# Minibinder variants against a lipoyl-binding domain-containing protein

The target is a lipoyl-binding domain-containing protein from the Terrabacteria group.

Target sequence: MFRVKVGYLYNEAGVWVAYDPAHGTARVGLTDFRQQASGDVAFVDLPAVGTQVAAGGDLVNIETIKVDLTVPAPFGGEVVAVNKGLDETPELINQAPYGDGWLVELKPEQWPAEGLLDAPAYLAVMQAQAEAEAAQ

Starting binder sequence: NLHRRVLAQRLLPREMSNGTIPWSVILEVRYRANGKIETELILKLFQDEAEARRFEAEFYAEVAREQ

Modelled complex:
């Protein structure tokens, strides 16, 4: 069972984006599909506040029971906040991926960012991926 | 305080090139969380049509009980 939050934006890599127009910033995290595919999170290596990232650049490193993964930045911008709660409770990524399991807050270089999907469009991409995996 | 209101949208069966494609149930769930109405899309895959139909029926029955 895979959840997709309506009102968030997404890339095809399974990174969600929640833009706050009042502050001109966006929270980002892993989708429910990506965190289930990755396994139980043991450690999160968050970037320093003030770090500049390019779209597709390395944003967050995550160690799970199954694998180590690098979360790509969904757009170019500056890290303005990080979820320090993940230092003590990295399993929030698994338990509440769209809520308290957020990774970083970015200030985008430009908004709207290119190539982001709404929830129905991401669900279609995710469904194709999930069905292909189940057929193997 | 969590309140759920659920709208099922469709069941989308497909077949794969080398066998049976998993049955897909796609649901739209609306619920209250901390004074806000949240909406999620849910995808669930089944290898068995009967399981997919039971899940959908149980889901609709739960929605009916919450009204």
């Amino acid at each position: 069972m895979f959840r997709v939050k309506v009102g968030y934006l997404y890339n095809e890599a399974g990174v969600w984006v929640a833009y706050d127009p009042a502050h001109g910033t966006a929270r980002v995290g892993l989708t429910d599909f990506r965190q289930q595919a990755s396994g139980d999170v043991a450690f999160v290596d968050l970037p320093a506040v003030g770090t500049q990232v390019a779209a597709g650049g390395d944003l967050v490193n995550i160690e799970t029971i199954k694998v180590d993964l690098t979360v790509p930045a969904p757009f170019g911008g500056e890290v303005v906040a990080v979820n320090k709660g993940l230092d003590e409770t990295p399993e929030l990524i698994n338990q509440a991926p769209y809520g308290d399991g957020w990774l970083v807050e970015l200030k985008p270089e430009q908004w709207p960012a290119e190539g982001l999907l709404d929830a129905p469009a991401y669900l279609a991409v995710m469904q194709a991926q999930a069905e292909a995996e189940a057929a193997q | 305080n969590l309140h759920r209101r659920v709208l099922a949208q469709r069941l989308l069966p497909r077949e794969m090139s080398n066998g049976t494609i998993p049955w897909s149930v796609i649901l739209e769930v609306r619920y209250r969380a901390n004074g806000k109405i949240e909406t999620e899309l849910i995808l669930k895959l089944f290898q068995d049509e009967a399981e997919a139909r039971r899940f959908e029926a149980e889901f609709y029955a739960e929605v009916a009980r919450e009204q």

Every structure and outcome here is a computed prediction, not a laboratory measurement.

## 1. E38D, L43V, K44L

Built from the starting design, the E38D, L43V, K44L variant is predicted to be a much weaker binder. In the baseline, binder E38 forms a salt bridge with target K5, L43 rests against target M126 and Q127, and K44 lies against target M1. The variant cannot be placed reliably, so its contacts are unknown. Shorter side chains at 38 and 43 may fall short of their partners. The starting design remains the baseline.

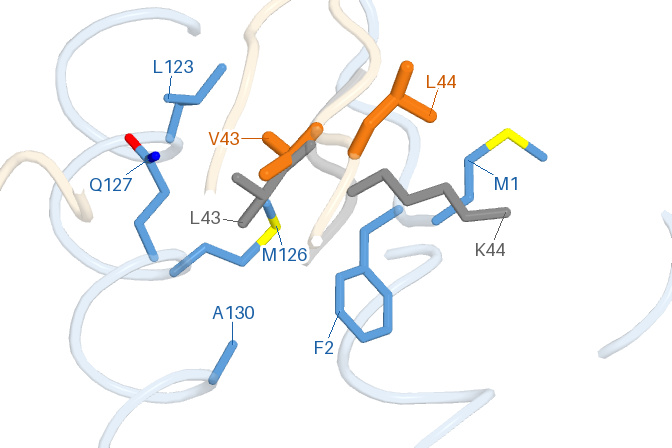
L43V and K44L near target M1, F2, M126 and Q127, with old side chains in gray, new ones in orange and target residues in blue. These views use one predicted model apiece and draw its polar contacts as dashes; the text goes by what most predictions agree on, which may be fewer bonds.

## 2. S24A, E38I, Q47G

Together, S24A, E38I and Q47G disfavor predicted binding. Alanine lacks the hydroxyl that lets binder S24 hydrogen-bond to target E131, and uncharged I38 only grazes target K5, where glutamate makes a salt bridge. Binder position 47 has no lasting contact either way. The loss of these polar interactions is the likely cost, and the baseline stands.

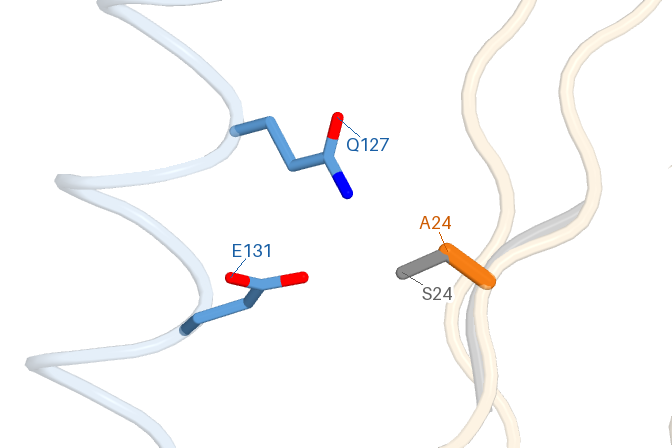
S24A beside target Q127 and E131.

## 3. M16E, E40D, L41I

The combination of M16E, E40D and L41I pushes predicted binding downward. Binder E16 gives up methionine's contact with target A135. Binder I41 keeps the backbone hydrogen bond to target V4 but no longer reaches target P120. Binder D40 trades packing against target R3 for salt bridges to both R3 and K5, and binder Y31 gains a hydrogen bond to that lysine. The added polar contacts apparently do not repay the lost packing, and nothing is kept.

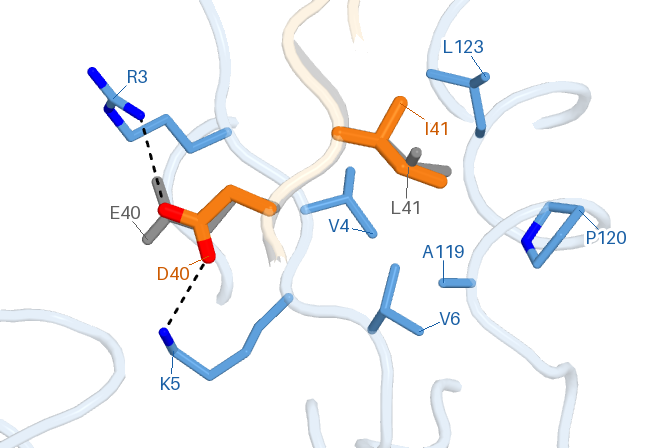
L41I and E40D with target R3 to V6, A119, P120 and L123.

## 4. I26L, I42F, Q47M

The computed verdict on I26L, I42F and Q47M is strongly detrimental. In the baseline, binder I26 touches target L123 and I42 touches target M1, while loop residue Q47 has no stable partner. The variant has no dependable binding geometry. Removing two β-branched residues, which suit strands, might unsettle the binder's sheet, but no contacts are available to confirm this. The baseline is unchanged.

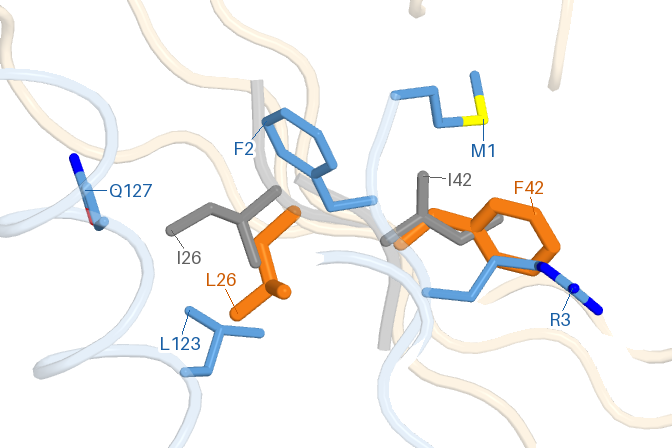
I42F and I26L near target M1, F2, R3, L123 and Q127.

## 5. P22V, T39I, L41I

The binder is changed by P22V, T39I and L41I, and a large predicted enhancement follows. Where binder P22 only brushes the target helix, V22 sits against its E131, A134 and A135. Binder R14, M16 and T20 also gain packing there. Binder I39 retains threonine's backbone hydrogen bond and packing with target V6, now with a fully nonpolar side chain, while I41 loses target A119 and P120.

Valine suits a strand better than proline and may seat this part of the sheet against the helix, though no replacement is tested alone. All three enter the new baseline.

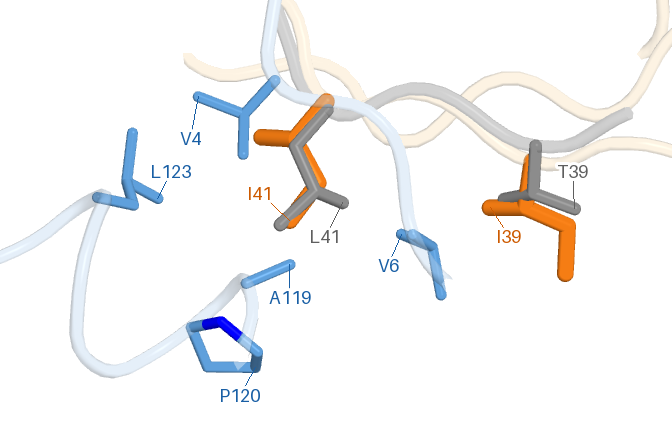
L41I and T39I with target V4, V6, A119, P120 and L123.

## 6. R14Y, I39W, L43M

Made from the new baseline, the R14Y, I39W, L43M variant is expected to bind far more weakly. Binder Y14 lies against target Q127 and E131 but cannot reproduce arginine's salt bridge to E131. Binder W39 and M43 keep their predecessors' partners, yet M16, T20 and V22 each lose packing at the end of the target helix. Either the missing charge or the altered side-chain shapes could loosen that region. The variant is dropped.

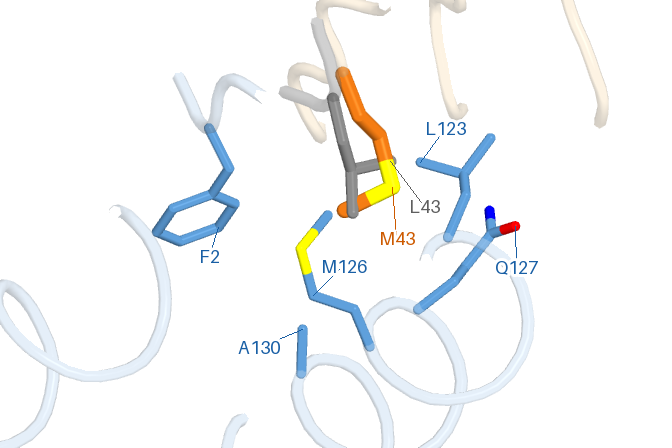
L43M among target F2, L123, M126, Q127 and A130.

## 7. R10I, R14F, I39N

In the model, R10I, R14F and I39N strongly disfavor binding. Binder I10 loses a faint contact with target L123, and F14 touches target E131 without a salt bridge. Binder N39 holds the backbone hydrogen bond but sets a polar amide against nonpolar target V6, probably a poor match. Packing by binder M16, T20 and V22 recedes again, although S24 gains a hydrogen bond to target Q127. The recurrence suggests that R14 helps hold the helix, and the baseline stays.

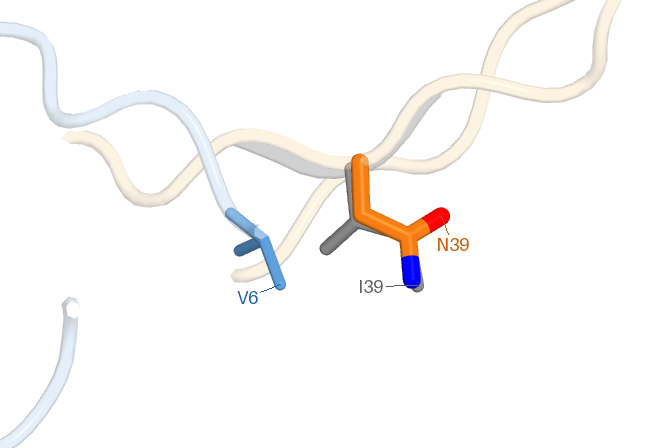
I39N next to target V6.

## 8. E40D, I41H, L43K

E40D, I41H and L43K drive modelled binding sharply down. In the baseline, binder E40 pairs with target R3, I41 contacts target V6 and L123, and L43 contacts target L123, M126 and Q127. No trustworthy arrangement emerges for the variant. Burying polar histidine and charged lysine against this largely hydrophobic surface is a plausible cause. None of the replacements carries forward.

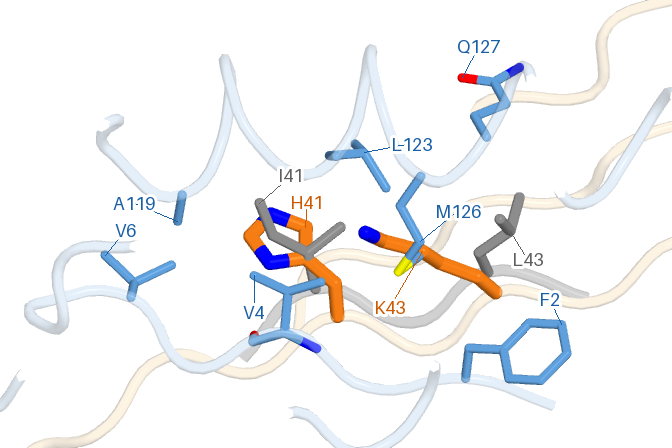
L43K and I41H, laid onto the earlier design's pose, near target F2, V4, V6, L123 and M126.

## 9. M16I, I41F, I42D

The predicted verdict on M16I, I41F and I42D is inconsequential. Binder I16 stays on the target helix, exchanging A132 for A134. The larger F41 reaches target A119 and P120, and D42 still touches target M1 despite its charge. Elsewhere, binder R14, N18 and S24 gain contacts while T20 and V22 lose some. Gains and losses seem to cancel, so the baseline is retained.

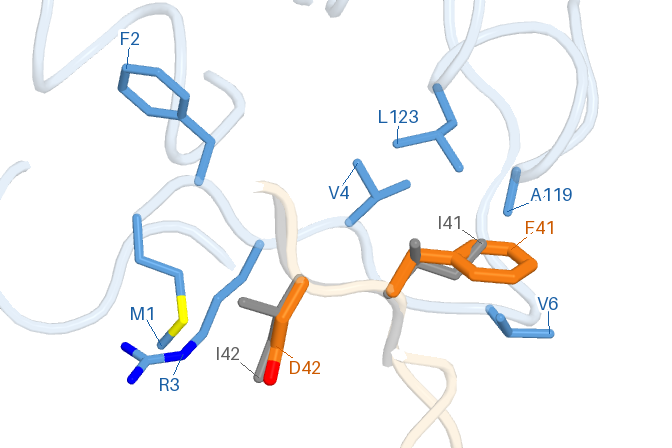
I41F and I42D with target M1 to V4, V6, A119 and L123.

## 10. V22A, L43E, L45V

With V22A, L43E and L45V, the binder suffers a large predicted impairment. The smaller A22 and V45 both lose steady contact with the target helix around E131 and A134, and binder M16 and T20 let go of target A135. Binder E43 hydrogen-bonds to target Q127 but loses target M126. A carboxylate in leucine's nonpolar site, along with thinner helix packing, may account for the result. The baseline holds.

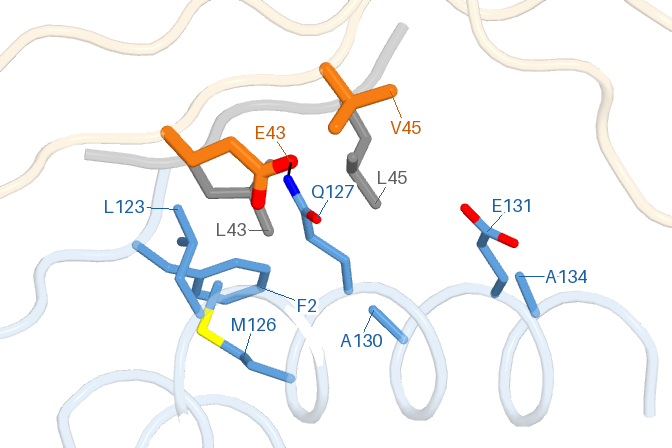
L43E and L45V facing target F2, L123, M126, Q127, A130, E131 and A134.

## 11. M16K, I39F, Q47S

The M16K, I39F, Q47S variant is modelled as a weaker binder than the baseline. Binder M16 lies across target E131, A132 and A135, whereas K16 offers only a hydrogen bond to the E131 backbone. Binder S47 loses glutamine's hydrogen bond to the backbone of target A134, and binder T20 and V22 shed packing. Since F39 keeps its contacts with target V6, the helix end is the likelier source of the decline. The variant is set aside.

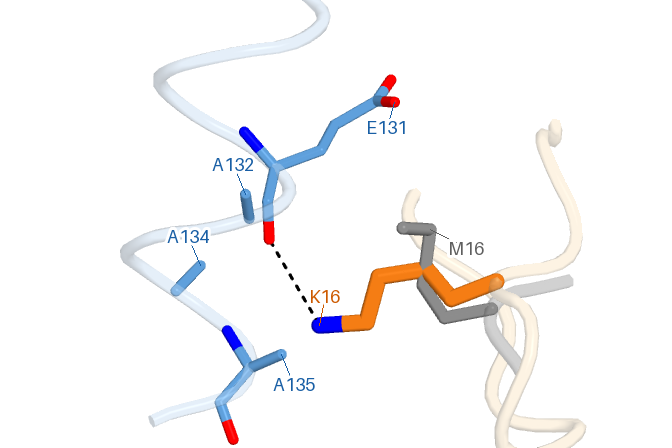
M16K beside target E131, A132, A134 and A135.

## 12. R10K, E40D, L45S

R10K, E40D and L45S have a neutral influence on predicted binding. Binder K10 gives up only a marginal contact with target L123, and D40 forms salt bridges with target R3 and K5. Binder S45 loses leucine's packing against target A130, E131 and A134, and M16 and T20 also lose contacts. New ones from binder R14, N18 and S24 may compensate. A large side chain at 45 appears dispensable here, but the baseline does not change.

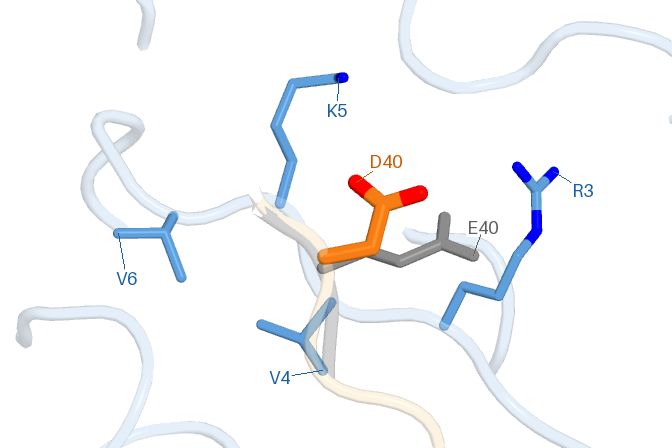
E40D opposite target R3, V4, K5 and V6.

## 13. L12S, N18Q, E40D

L12S, N18Q and E40D leave computed binding about where it is. Binder S12 lightly touches target Q127, where leucine has no lasting contact, and Q18 loses asparagine's hydrogen bond to the backbone of target A135. Binder D40 no longer packs against target R3 but preserves the salt bridge. These look like peripheral changes that the interface can absorb, and none is adopted.

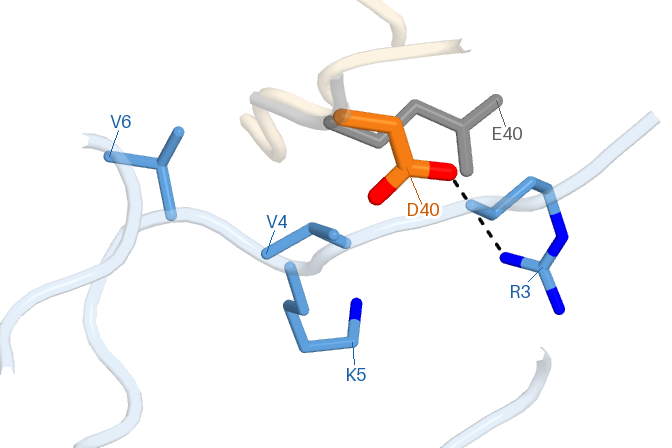
E40D alongside the target segment from R3 to V6.

## 14. E40D, I41W, L43M

The model's verdict on E40D, I41W and L43M is severely detrimental. Binder D40 still pairs with target R3, W41 gains target P120 but loses target V6, and M43 adds packing against target F2. Farther away, binder R14, M16 and V22 lose helix contacts. Aspartate at 40 also occurs in neutral variants, so suspicion falls on bulky tryptophan or flexible methionine, either of which could shift the sheet. The baseline is kept.

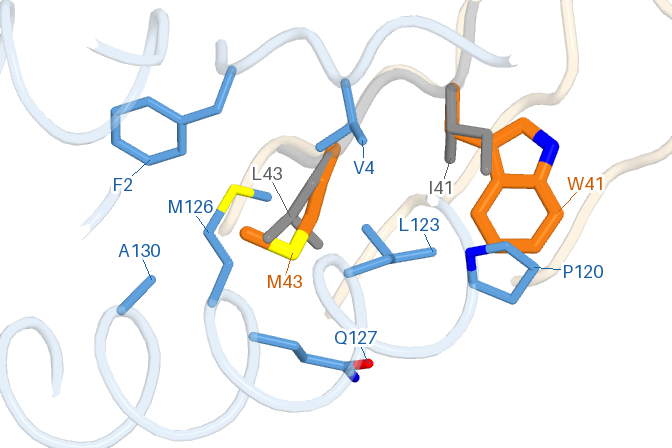
L43M and I41W among target F2, V4, P120, L123, M126 and Q127.

## 15. I41L, L45V, Q47L

The binder takes I41L, L45V and Q47L, and predicted binding is enhanced. Restoring leucine at 41 recovers target A119 and P120, probably because its branch lies farther from the backbone than isoleucine's. Binder V45 keeps contact with target A130, E131 and A134. Binder L47 packs against target A134 instead of hydrogen-bonding to its backbone. These gains apparently outweigh some packing lost by binder R14 and V22, and the variant becomes the baseline.

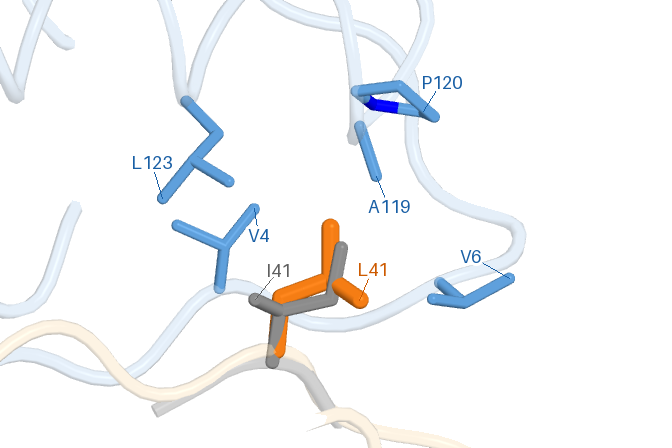
I41L with target V4, V6, A119, P120 and L123.

## 16. V22N, Y31W, E38H

Built from this baseline, the V22N, Y31W, E38H variant is predicted to bind much more weakly. Polar N22 loses valine's contact with target E131, and binder M16 and N18 release target A135. At target K5, binder H38 supplies a hydrogen bond in place of a salt bridge, and W31 loses tyrosine's glancing contact. Weakening both ends of the interface at once could explain the size of the drop. The replacements are discarded.

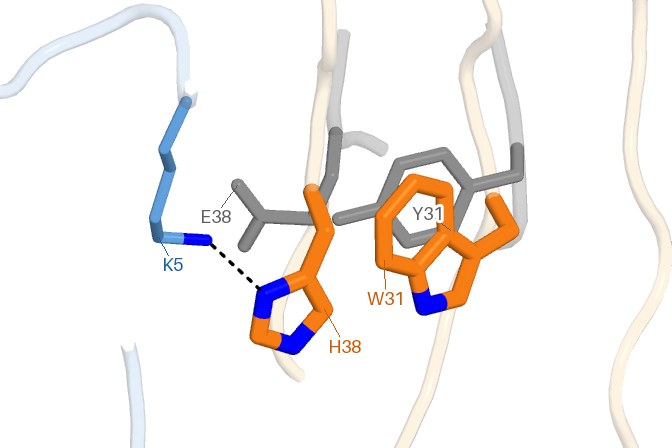
E38H and Y31W around target K5.

## 17. I39L, E40Q, L41Y

I39L, E40Q and L41Y neither favor nor disfavor modelled binding. Binder L39 keeps the contacts with target V6, and uncharged Q40 both packs against and hydrogen-bonds to target R3. Binder Y41 covers the same target residues as leucine: V6, A119, P120 and L123. The preserved contacts are consistent with the flat result, and the baseline stays.

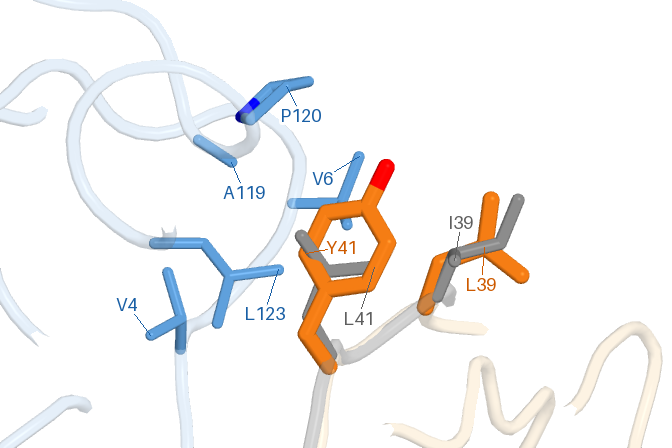
L41Y and I39L with target V4, V6, A119, P120 and L123.

## The best design and what the target wants

Variant 15 is the best overall. It differs from the start by P22V, T39I, L45V and Q47L, and is predicted to bind far better, with a confidently modelled interface.

Final binder sequence: NLHRRVLAQRLLPREMSNGTIVWSVILEVRYRANGKIEIELILKVFLDEAEARRFEAEFYAEVAREQ

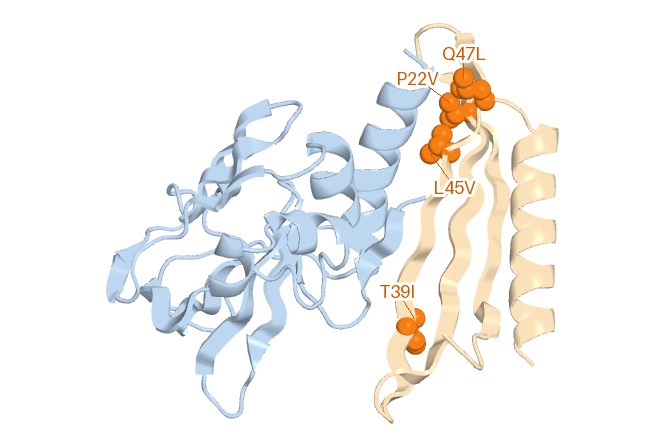
The whole final complex, with the target in pale blue, the binder in pale orange and side chains that differ from the start as orange spheres.

The predictions favor a binder strand whose positions 39, 41 and 43 make backbone hydrogen bonds with target V6, V4 and F2. Because replacements always come in groups, the side-chain preferences are inferences. Position 39 favors isoleucine or leucine. Position 41 favors leucine reaching target A119 and P120, and accommodates isoleucine, phenylalanine or tyrosine, whereas histidine and tryptophan appear only in much poorer variants. Position 43 is best left as leucine, since every alternative tried accompanies a large predicted loss.

Against the end of the target helix, the predictions favor nonpolar side chains: valine at binder 22, methionine or isoleucine at 16, and possibly leucine at 47. They also favor keeping the salt bridges from binder R14 to target E131 and from binder E38 to target K5. Binder positions 40 and 45 are more forgiving. The changes to avoid are charge at 16 or 43, alanine or asparagine at 22, aromatic residues or asparagine at 39, and the loss of either salt bridge.